# An antibody Fv against a GIY-YIG domain protein

The binder covers a surface built around a β-strand, with neighbouring helices and loops from near both ends of the target chain. This surface mixes aromatic, aliphatic and charged side chains. The target is a GIY-YIG domain-containing protein from the Bacteroidota/Chlorobiota group.

Target sequence: MPKLTSYSVYMLSNVHRSVFYVGVTSDLMRRIWQHKSGEGGKFTSSYKCHLLLYYEAYAHISRAIEREKNLKNWHREWKINLIKQENPEMKDLAADWYN

Starting Fv: VH: QVQLVQSGAEVKKPGSSVKVSCKASGGSSSAYMDGWVRQAPGQGLEWVGSVLEFLGIINYARKFQGRVTITADKSSNIAYMELTSLRFEDTAVYYCARTEFNDGEVISPLRYFYFDVWGQGTTVTVSS VL: QSALTQPPSASGSPGQSVTISCTGTYNDPGSRFYVSWYQQHAGKVPKLMIFENNKRPSGVPDRFSGSKSGNTASLTVSGLQAEDEADYYCSSRKGYSLKLVFGGGTKLTVL

A model of the two together, with the target as the first chain:
């Protein structure tokens, strides 16, 4: 199946919701699997950031990159507030993606 | 804007399978979600499954898990729903439906769970 | 097990207003729960009337309005006309999953 061209900005956390990671990808499902498998990169592997708490989608990569840079610079509390607007229980949104 | 045109009516025996097609034509061809909904005679609408196109994730209603397969041929712009091990209660009109995505605006993934375009429906009758 | 509960029927006289409810069990207090509404005349294809709780697609008359308070969404049909006689279904995402559910439907009769 040809993939719909889209770019996702996403936030991960560890199980304690104490460490956050912001990323951007053209293939969210594959990228989250890489993070959950410990193959997503040094930061998320070291800090066990495997829970998907938030994501957005964009048609244009430049807008996704700009958003990712912006969110990376946000204070922790601002990230939590954004997550809680649509995920107030801070659940893993990808919990049933790979079953 | 986009039109969804489905394959014709089918009469099937219990235990067999049916594969319904849905061809998208016209309009902007970007889709957020493509879904399948059925309606048994005199009954309500029942979600069968969907492809969340922006993620490439396929989800099925629990009741159909293991008997339904949704596929697509993007080169021809045709989607398929196959239901196996047919039972008398699978007699229904099967609709394909779509949520369109038309520009580069930010998508909140929790907002777009509605179908704005519907196919004409395909009647599947399971009888002996 | 529909997660969305609708009354099985509703009725009103021409010119009156009728409100159809849709109550979910998978909403939590802080979740955004976006509801859509579909109209289906007998023997016809469903038509989207309301999306994202209260938005109307182009071509849907403004006498159809939607609202949501807590876990209950409402479709209000004002200035009721004979052509509004149809089945009405609510639909939403099932909790935090990527699955959908439909309500059981409400048959609206215009008296």

All structures and outcomes here are computed, and none has been tested experimentally. Residues are numbered sequentially along each chain, without an antibody numbering scheme. Each variant is compared with the parent, the best design up to that point.

## Heavy-chain I57R + light-chain L98Q

Heavy-chain Ile57, in CDR-H2, rests against target Met29 and Trp97. Light-chain Leu98, in CDR-L3, touches the same tryptophan.

The variant outperforms the starting design in silico and becomes the parent. The arginine keeps contact with target Trp97 and adds a salt bridge and a backbone hydrogen bond to target Asp96, while the glutamine only grazes target Tyr55 and Trp97. Arginine's long stem and charged tip plausibly suit an aromatic ring beside an acid, though neither replacement is tested alone.

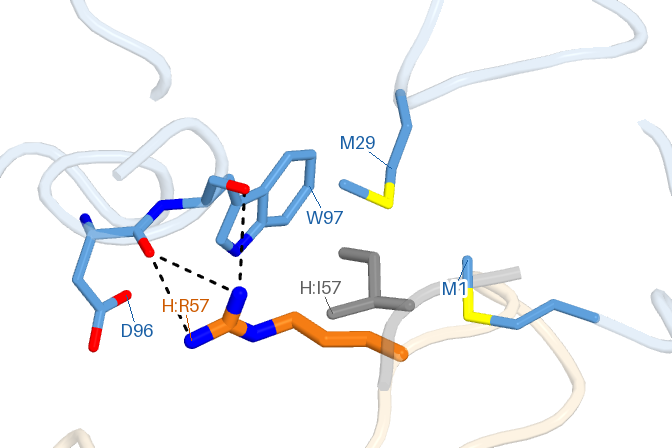
Heavy-chain I57R is shown with the old side chain in gray, the new one in orange, and target Met1, Met29, Asp96 and Trp97 in blue. Here and below, any dashes link polar atoms that lie close in one sampled model; a bond that most other predictions lack is treated as absent in the text.

## Heavy-chain S108Y

Ser108, in CDR-H3, makes only marginal contact with target Glu86 in the parent.

Predicted binding is essentially unchanged, and the parent stays. The tyrosine lies against target Glu56, and light-chain Tyr96 gains contact with target Glu89, including a hydrogen bond to its backbone. The ring apparently fits without adding much.

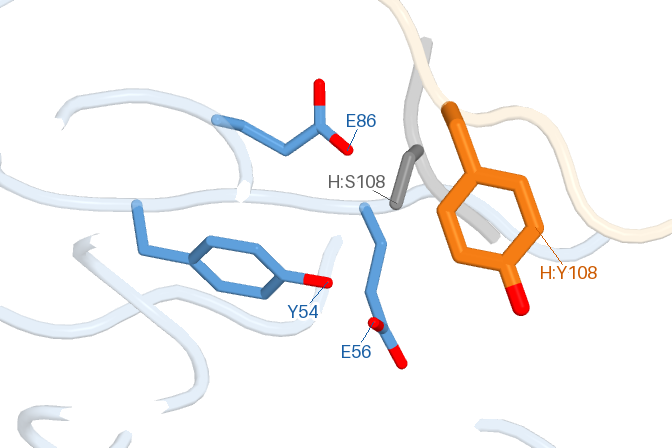
Heavy-chain S108Y is shown near target Tyr54, Glu56 and Glu86.

## Heavy-chain S108Y + L110S

The same tyrosine replacement is paired with one at Leu110, also in CDR-H3. Ser108 brushes target Glu86, and Leu110 presses against it.

Together they are predicted to boost binding greatly, and both carry forward. Heavy-chain Ser110 hydrogen-bonds to target Glu86 through both backbone and side chain, while heavy-chain Tyr108 contacts target Glu56 and Glu86. Since S108Y alone is neutral, the gain needs L110S, by itself or in cooperation with the tyrosine. A hydroxyl is probably a better neighbour for a carboxylate than leucine's hydrocarbon.

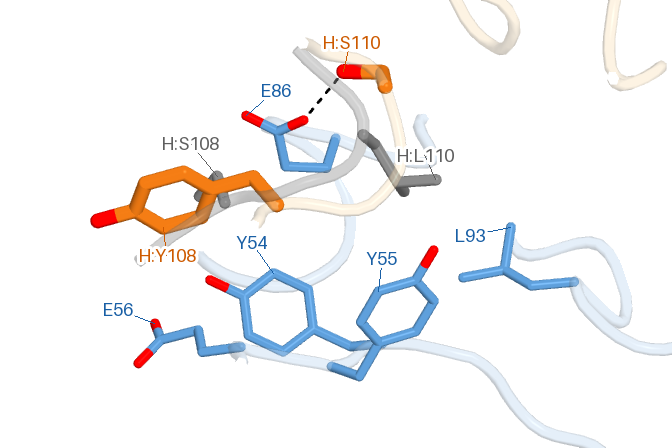
Heavy-chain S108Y + L110S is shown with target Tyr54, Tyr55, Glu56, Glu86 and Leu93.

## Heavy-chain G104R

Gly104, in CDR-H3, uses its backbone to hydrogen-bond to target Arg63.

Predicted binding is much weaker, so the replacement is dropped. The arginine loses that bond and only skims target Ala59. Heavy-chain Asp103 separates from target Ala59, and heavy-chain Tyr108 and Pro109 from target Glu86. The loop may need glycine's small size or backbone freedom, and repulsion from target Arg63 could add to the cost.

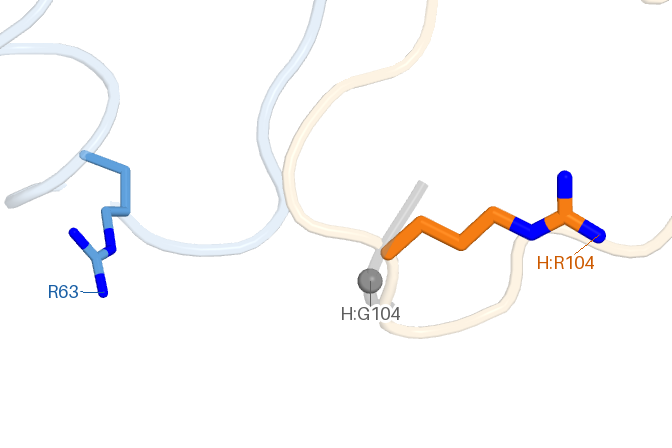
Heavy-chain G104R is shown beside target Arg63.

## Heavy-chain G104D + light-chain Y96T

Heavy-chain Gly104 bonds to target Arg63. Light-chain Tyr96, in CDR-L3, hydrogen-bonds to target Asn87 and also lies against target Glu89, Lys91 and Leu93.

This pair underperforms badly in silico and is set aside. The aspartate preserves the backbone bond, but the threonine has no lasting hold on the target, and heavy-chain Ser110 loses its backbone bond to target Glu86. Either the missing ring or the missing glycine could be responsible. An opposite charge near target Arg63 is evidently not enough to rescue this combination.

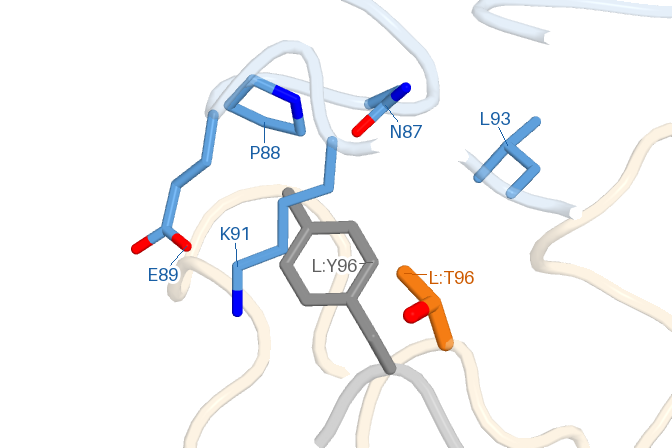
Light-chain Y96T is shown with target Asn87, Pro88, Glu89, Lys91 and Leu93.

## Heavy-chain R57S

In the current parent, Arg57 lies across target Met29 and Trp97 and hydrogen-bonds to the backbones of target Asp96 and Trp97.

The replacement is predicted to diminish binding sharply, and arginine stays. Serine retains only the contact with target Met29, and heavy-chain Phe54 slips off target Leu28. The likely problem is reach: a short side chain cannot both cover the tryptophan and donate to the backbone there.

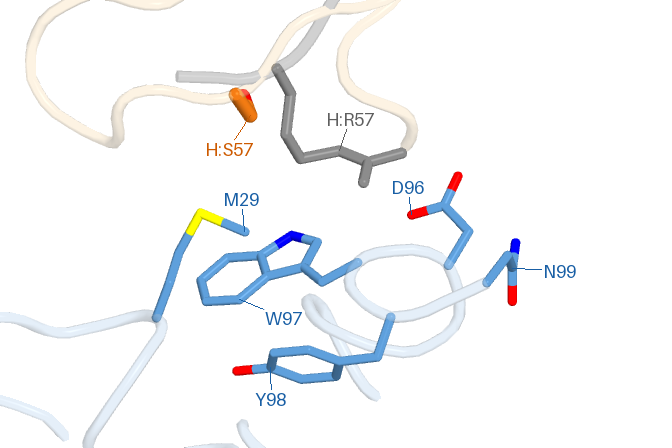
Heavy-chain R57S is shown with target Met29, Asp96, Trp97, Tyr98 and Asn99.

## Heavy-chain F54L + G104K

Phe54, in CDR-H2, nestles among target Leu28, Tyr55 and Ala57, while Gly104 bonds to target Arg63.

Predicted binding is far weaker, and neither replacement is kept. The leucine reaches only target Ala57, and the lysine makes no persistent contact. CDR-H3 loses the same contacts with target Ala59 and Glu86 as in G104R. That again suggests a need for glycine, although the smaller side chain at heavy-chain position 54 may share the blame.

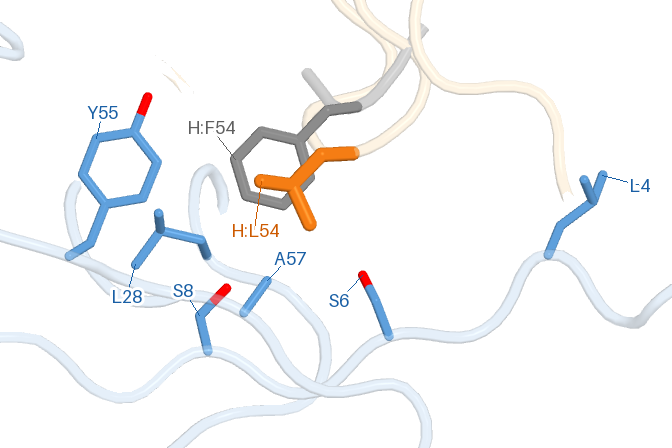
Heavy-chain F54L is shown with target Leu4, Ser6, Ser8, Leu28, Tyr55 and Ala57.

## Heavy-chain Y32L

Tyr32, in CDR-H1, has no consistent contact with the target.

The variant outperforms its parent in silico and takes its place. The leucine only just reaches target Leu4. Elsewhere, heavy-chain Phe101 gains contact with target Ala59 as heavy-chain Asp103 loses it, and heavy-chain Tyr112 forms a hydrogen bond to target Tyr55. The benefit is probably indirect, with a smaller side chain letting CDR-H3 settle differently.

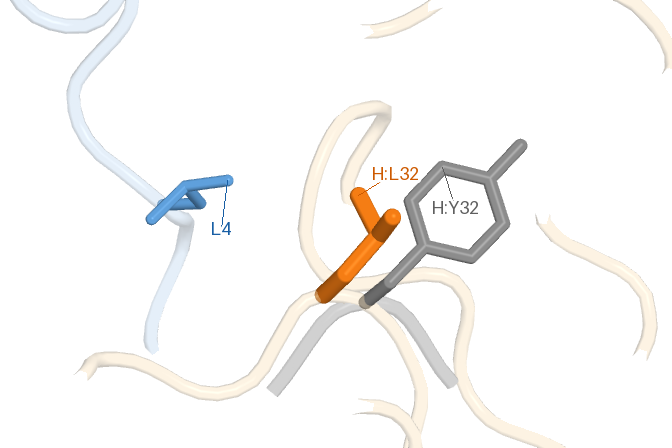
Heavy-chain Y32L is shown beside target Leu4.

## Heavy-chain E105D + P109I

Both positions lie in CDR-H3. Glu105 grazes target Ala57, and Pro109 sits against target Tyr55, Glu86 and Leu93.

Predicted binding drops steeply, and the parent is retained. The aspartate lightly touches target Ala57, Tyr58 and Arg63, and the isoleucine keeps all of proline's partners. However, heavy-chain Val106, Tyr108 and Tyr112 lose contacts with target Glu56, Glu86 and Tyr55, respectively. Proline's backbone constraint may keep these neighbours aligned, but a cost from E105D cannot be excluded.

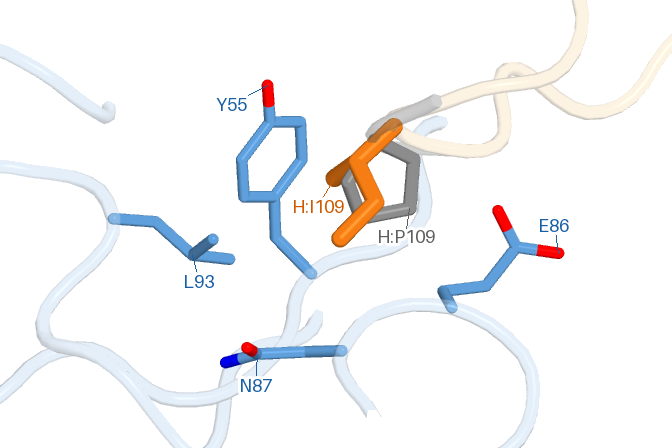
Heavy-chain P109I is shown with target Tyr55, Glu86, Asn87 and Leu93.

## Heavy-chain F101P + light-chain Y34F

Heavy-chain Phe101, in CDR-H3, leans on target Leu4 and Ala59. Light-chain Tyr34, in CDR-L1, sits at the fringe of target Glu86.

The variant falls far short of the parent in silico and is discarded. Neither new residue holds a contact with the target. Proline removes a broad nonpolar surface and restricts the backbone, while phenylalanine lacks the hydroxyl that could engage the acid. Either might account for the decline.

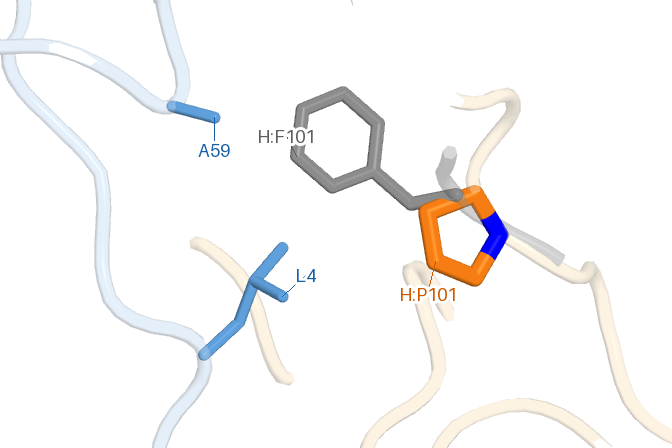
Heavy-chain F101P is shown with target Leu4 and Ala59.

## Heavy-chain L55K

Leu55, in CDR-H2, is tucked against target Met29 and Trp97.

Lysine is predicted to diminish binding greatly and is not adopted. It touches the same two residues, but heavy-chain Phe54 leaves target Leu28 and heavy-chain Arg111 loses its salt bridge with target Glu86. A charge probably sits poorly on this nonpolar patch, disturbing the wider fit.

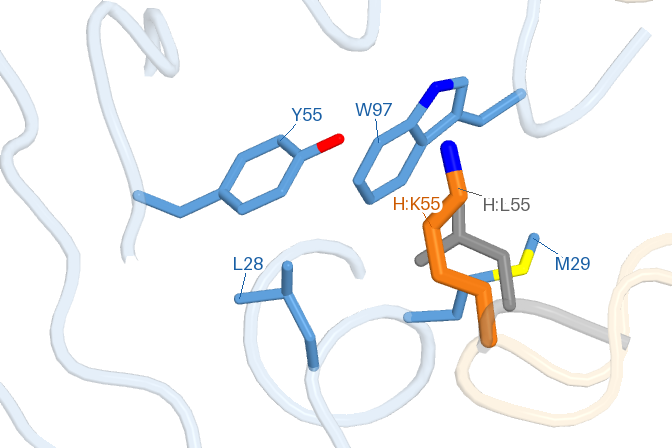
Heavy-chain L55K is shown with target Leu28, Met29, Tyr55 and Trp97.

## Heavy-chain P109N + light-chain F33L

Heavy-chain Pro109 contacts target Tyr55, Glu86 and Leu93. Light-chain Phe33, in CDR-L1, brushes target Glu86 and Pro88.

Predicted binding is weaker, so the parent stands. The asparagine adds hydrogen bonds to the backbones of target Tyr55 and Glu86, and the leucine sits more firmly against target Glu86 and Pro88. Yet heavy-chain Phe54 loses target Leu28 and Ala57, and heavy-chain Val106 loses target Glu56. Local gains seem to come at the expense of the overall fit, again consistent with a shaping role for proline, though the two replacements are not separated.

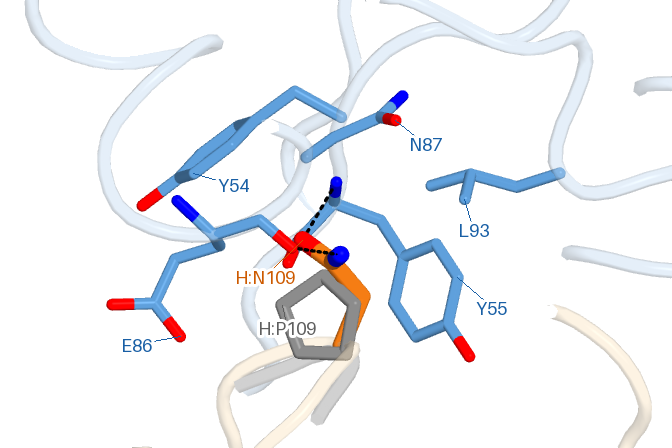
Heavy-chain P109N is shown with target Tyr54, Tyr55, Glu86, Asn87 and Leu93.

## Heavy-chain F54Y + Y108A

Phe54 now touches target Leu4, Ser6, Leu28, Tyr55 and Ala57. Tyr108 lies against target Glu56 and Glu86.

In silico, the pair underperforms by a wide margin and is not kept. The new tyrosine hydrogen-bonds to target Ser6 and Tyr55 but gives up target Leu4, Leu28 and Ala57. The alanine keeps only target Glu86, and the salt bridge from heavy-chain Arg111 disappears. The added hydroxyl may displace the ring from its nonpolar seat, though shrinking heavy-chain position 108 could also matter.

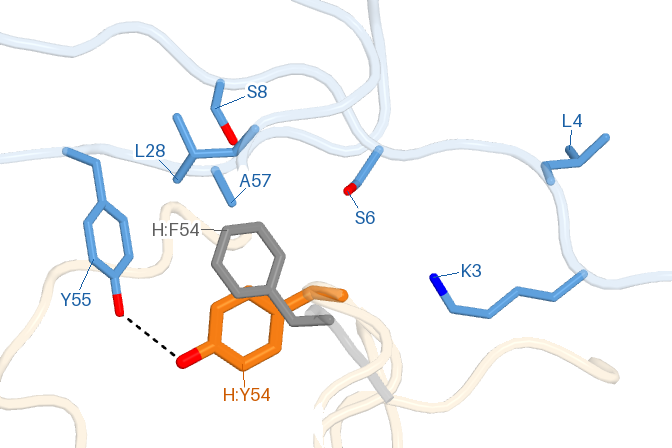
Heavy-chain F54Y is shown with target Lys3, Leu4, Ser6, Ser8, Leu28, Tyr55 and Ala57.

## Heavy-chain F54S

Phe54, with its contacts to target Leu4, Ser6, Leu28, Tyr55 and Ala57, is here replaced alone.

Predicted binding is much weaker, and phenylalanine remains. Serine makes only glancing contact with target Leu4 and Ser6, and heavy-chain Pro109 and Arg111 lose contacts with target Leu93 and Glu86, respectively. Together with the leucine and tyrosine variants, this suggests that the site favors a large, wholly nonpolar ring.

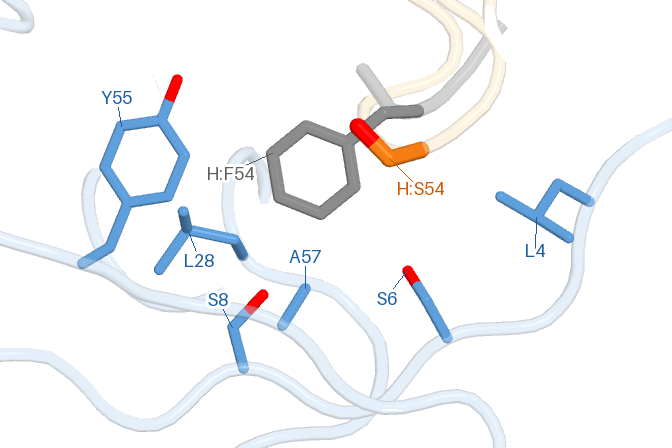
Heavy-chain F54S is shown with target Leu4, Ser6, Ser8, Leu28, Tyr55 and Ala57.

## Heavy-chain E53W + light-chain Y96D

Heavy-chain Glu53, in CDR-H2, forms a backbone-to-backbone hydrogen bond with target Leu4. Light-chain Tyr96 lies against target Asn87, Glu89, Lys91 and Leu93 and bonds to the Glu89 backbone.

The pair is predicted to boost binding, and both replacements are kept. Tryptophan preserves the backbone bond and covers target Met1 and Pro2, while aspartate trades the tyrosine's contacts for a salt bridge with target Lys91. Heavy-chain Phe101 and Asp103 gain target Tyr58 and His60, respectively, although heavy-chain Tyr108 and Ser110 let go of target Glu86. Added nonpolar burial and charge pairing could each contribute. The light-chain tyrosine is therefore dispensable in this setting.

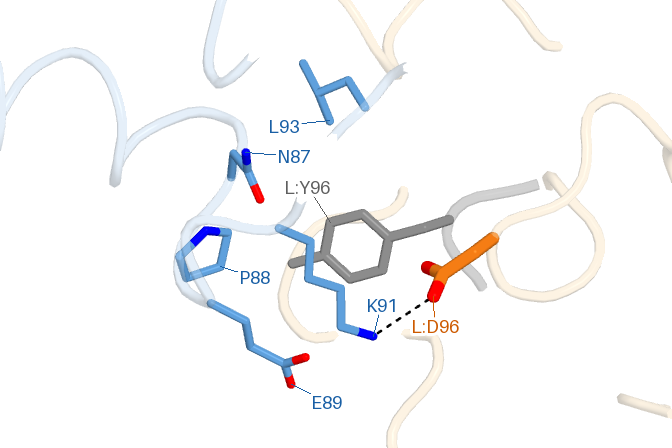
Light-chain Y96D is shown with target Asn87, Pro88, Glu89, Lys91 and Leu93.

## The final design

This last variant is the best overall, with a confidently modelled interface and far stronger predicted binding than the start. It carries heavy-chain Y32L + E53W + I57R + S108Y + L110S and light-chain Y96D + L98Q.

Final Fv: VH: QVQLVQSGAEVKKPGSSVKVSCKASGGSSSALMDGWVRQAPGQGLEWVGSVLWFLGRINYARKFQGRVTITADKSSNIAYMELTSLRFEDTAVYYCARTEFNDGEVIYPSRYFYFDVWGQGTTVTVSS VL: QSALTQPPSASGSPGQSVTISCTGTYNDPGSRFYVSWYQQHAGKVPKLMIFENNKRPSGVPDRFSGSKSGNTASLTVSGLQAEDEADYYCSSRKGDSQKLVFGGGTKLTVL

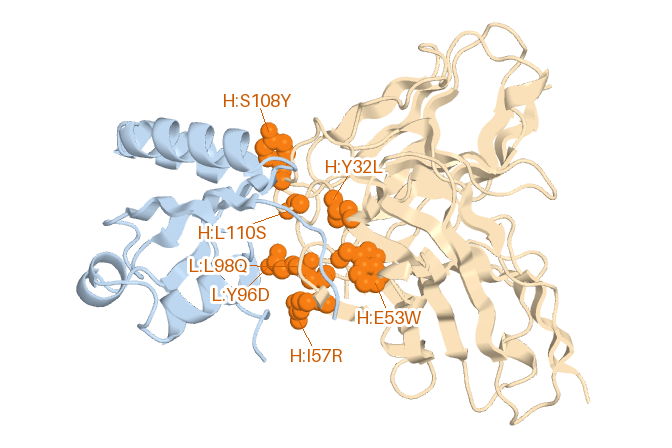
The final complex is shown with the target in pale blue, the binder in pale orange, and side chains that differ from the start as orange spheres.

## What this target wants

The predictions favor a nonpolar core in CDR-H2: heavy-chain Phe54 against target Leu28, Tyr55 and Ala57, and heavy-chain Leu55 against target Met29 and Trp97. Beside it, heavy-chain position 57 does best with a long hydrogen-bond donor such as arginine. Heavy-chain Trp53 extends coverage to the target's N-terminus, though its individual contribution is unknown.

CDR-H3 follows the target strand, with heavy-chain Ile107 pairing backbones with target Ala57 and heavy-chain Phe101 covering target Leu4, Tyr58 and Ala59. Heavy-chain Gly104 and Pro109 appear to preserve this fit, and leucine at heavy-chain position 32 may help indirectly.

The target's charged residues seem to suit polar partners. Target Glu86 ends up held by heavy-chain Arg111 and light-chain Tyr34, and target Lys91 by light-chain Asp96. Serine is favored over leucine at heavy-chain position 110 alongside Tyr108, although its hydrogen bonds do not persist in the final model.

The predictions argue against shrinking heavy-chain Phe54 or making it polar, charging heavy-chain position 55, and shortening heavy-chain Arg57. Every variant that replaces heavy-chain Phe101, Gly104 or Pro109 also underperforms in silico, mostly alongside a second replacement. New hydrogen bonds are no guarantee of improvement when established contacts elsewhere are lost.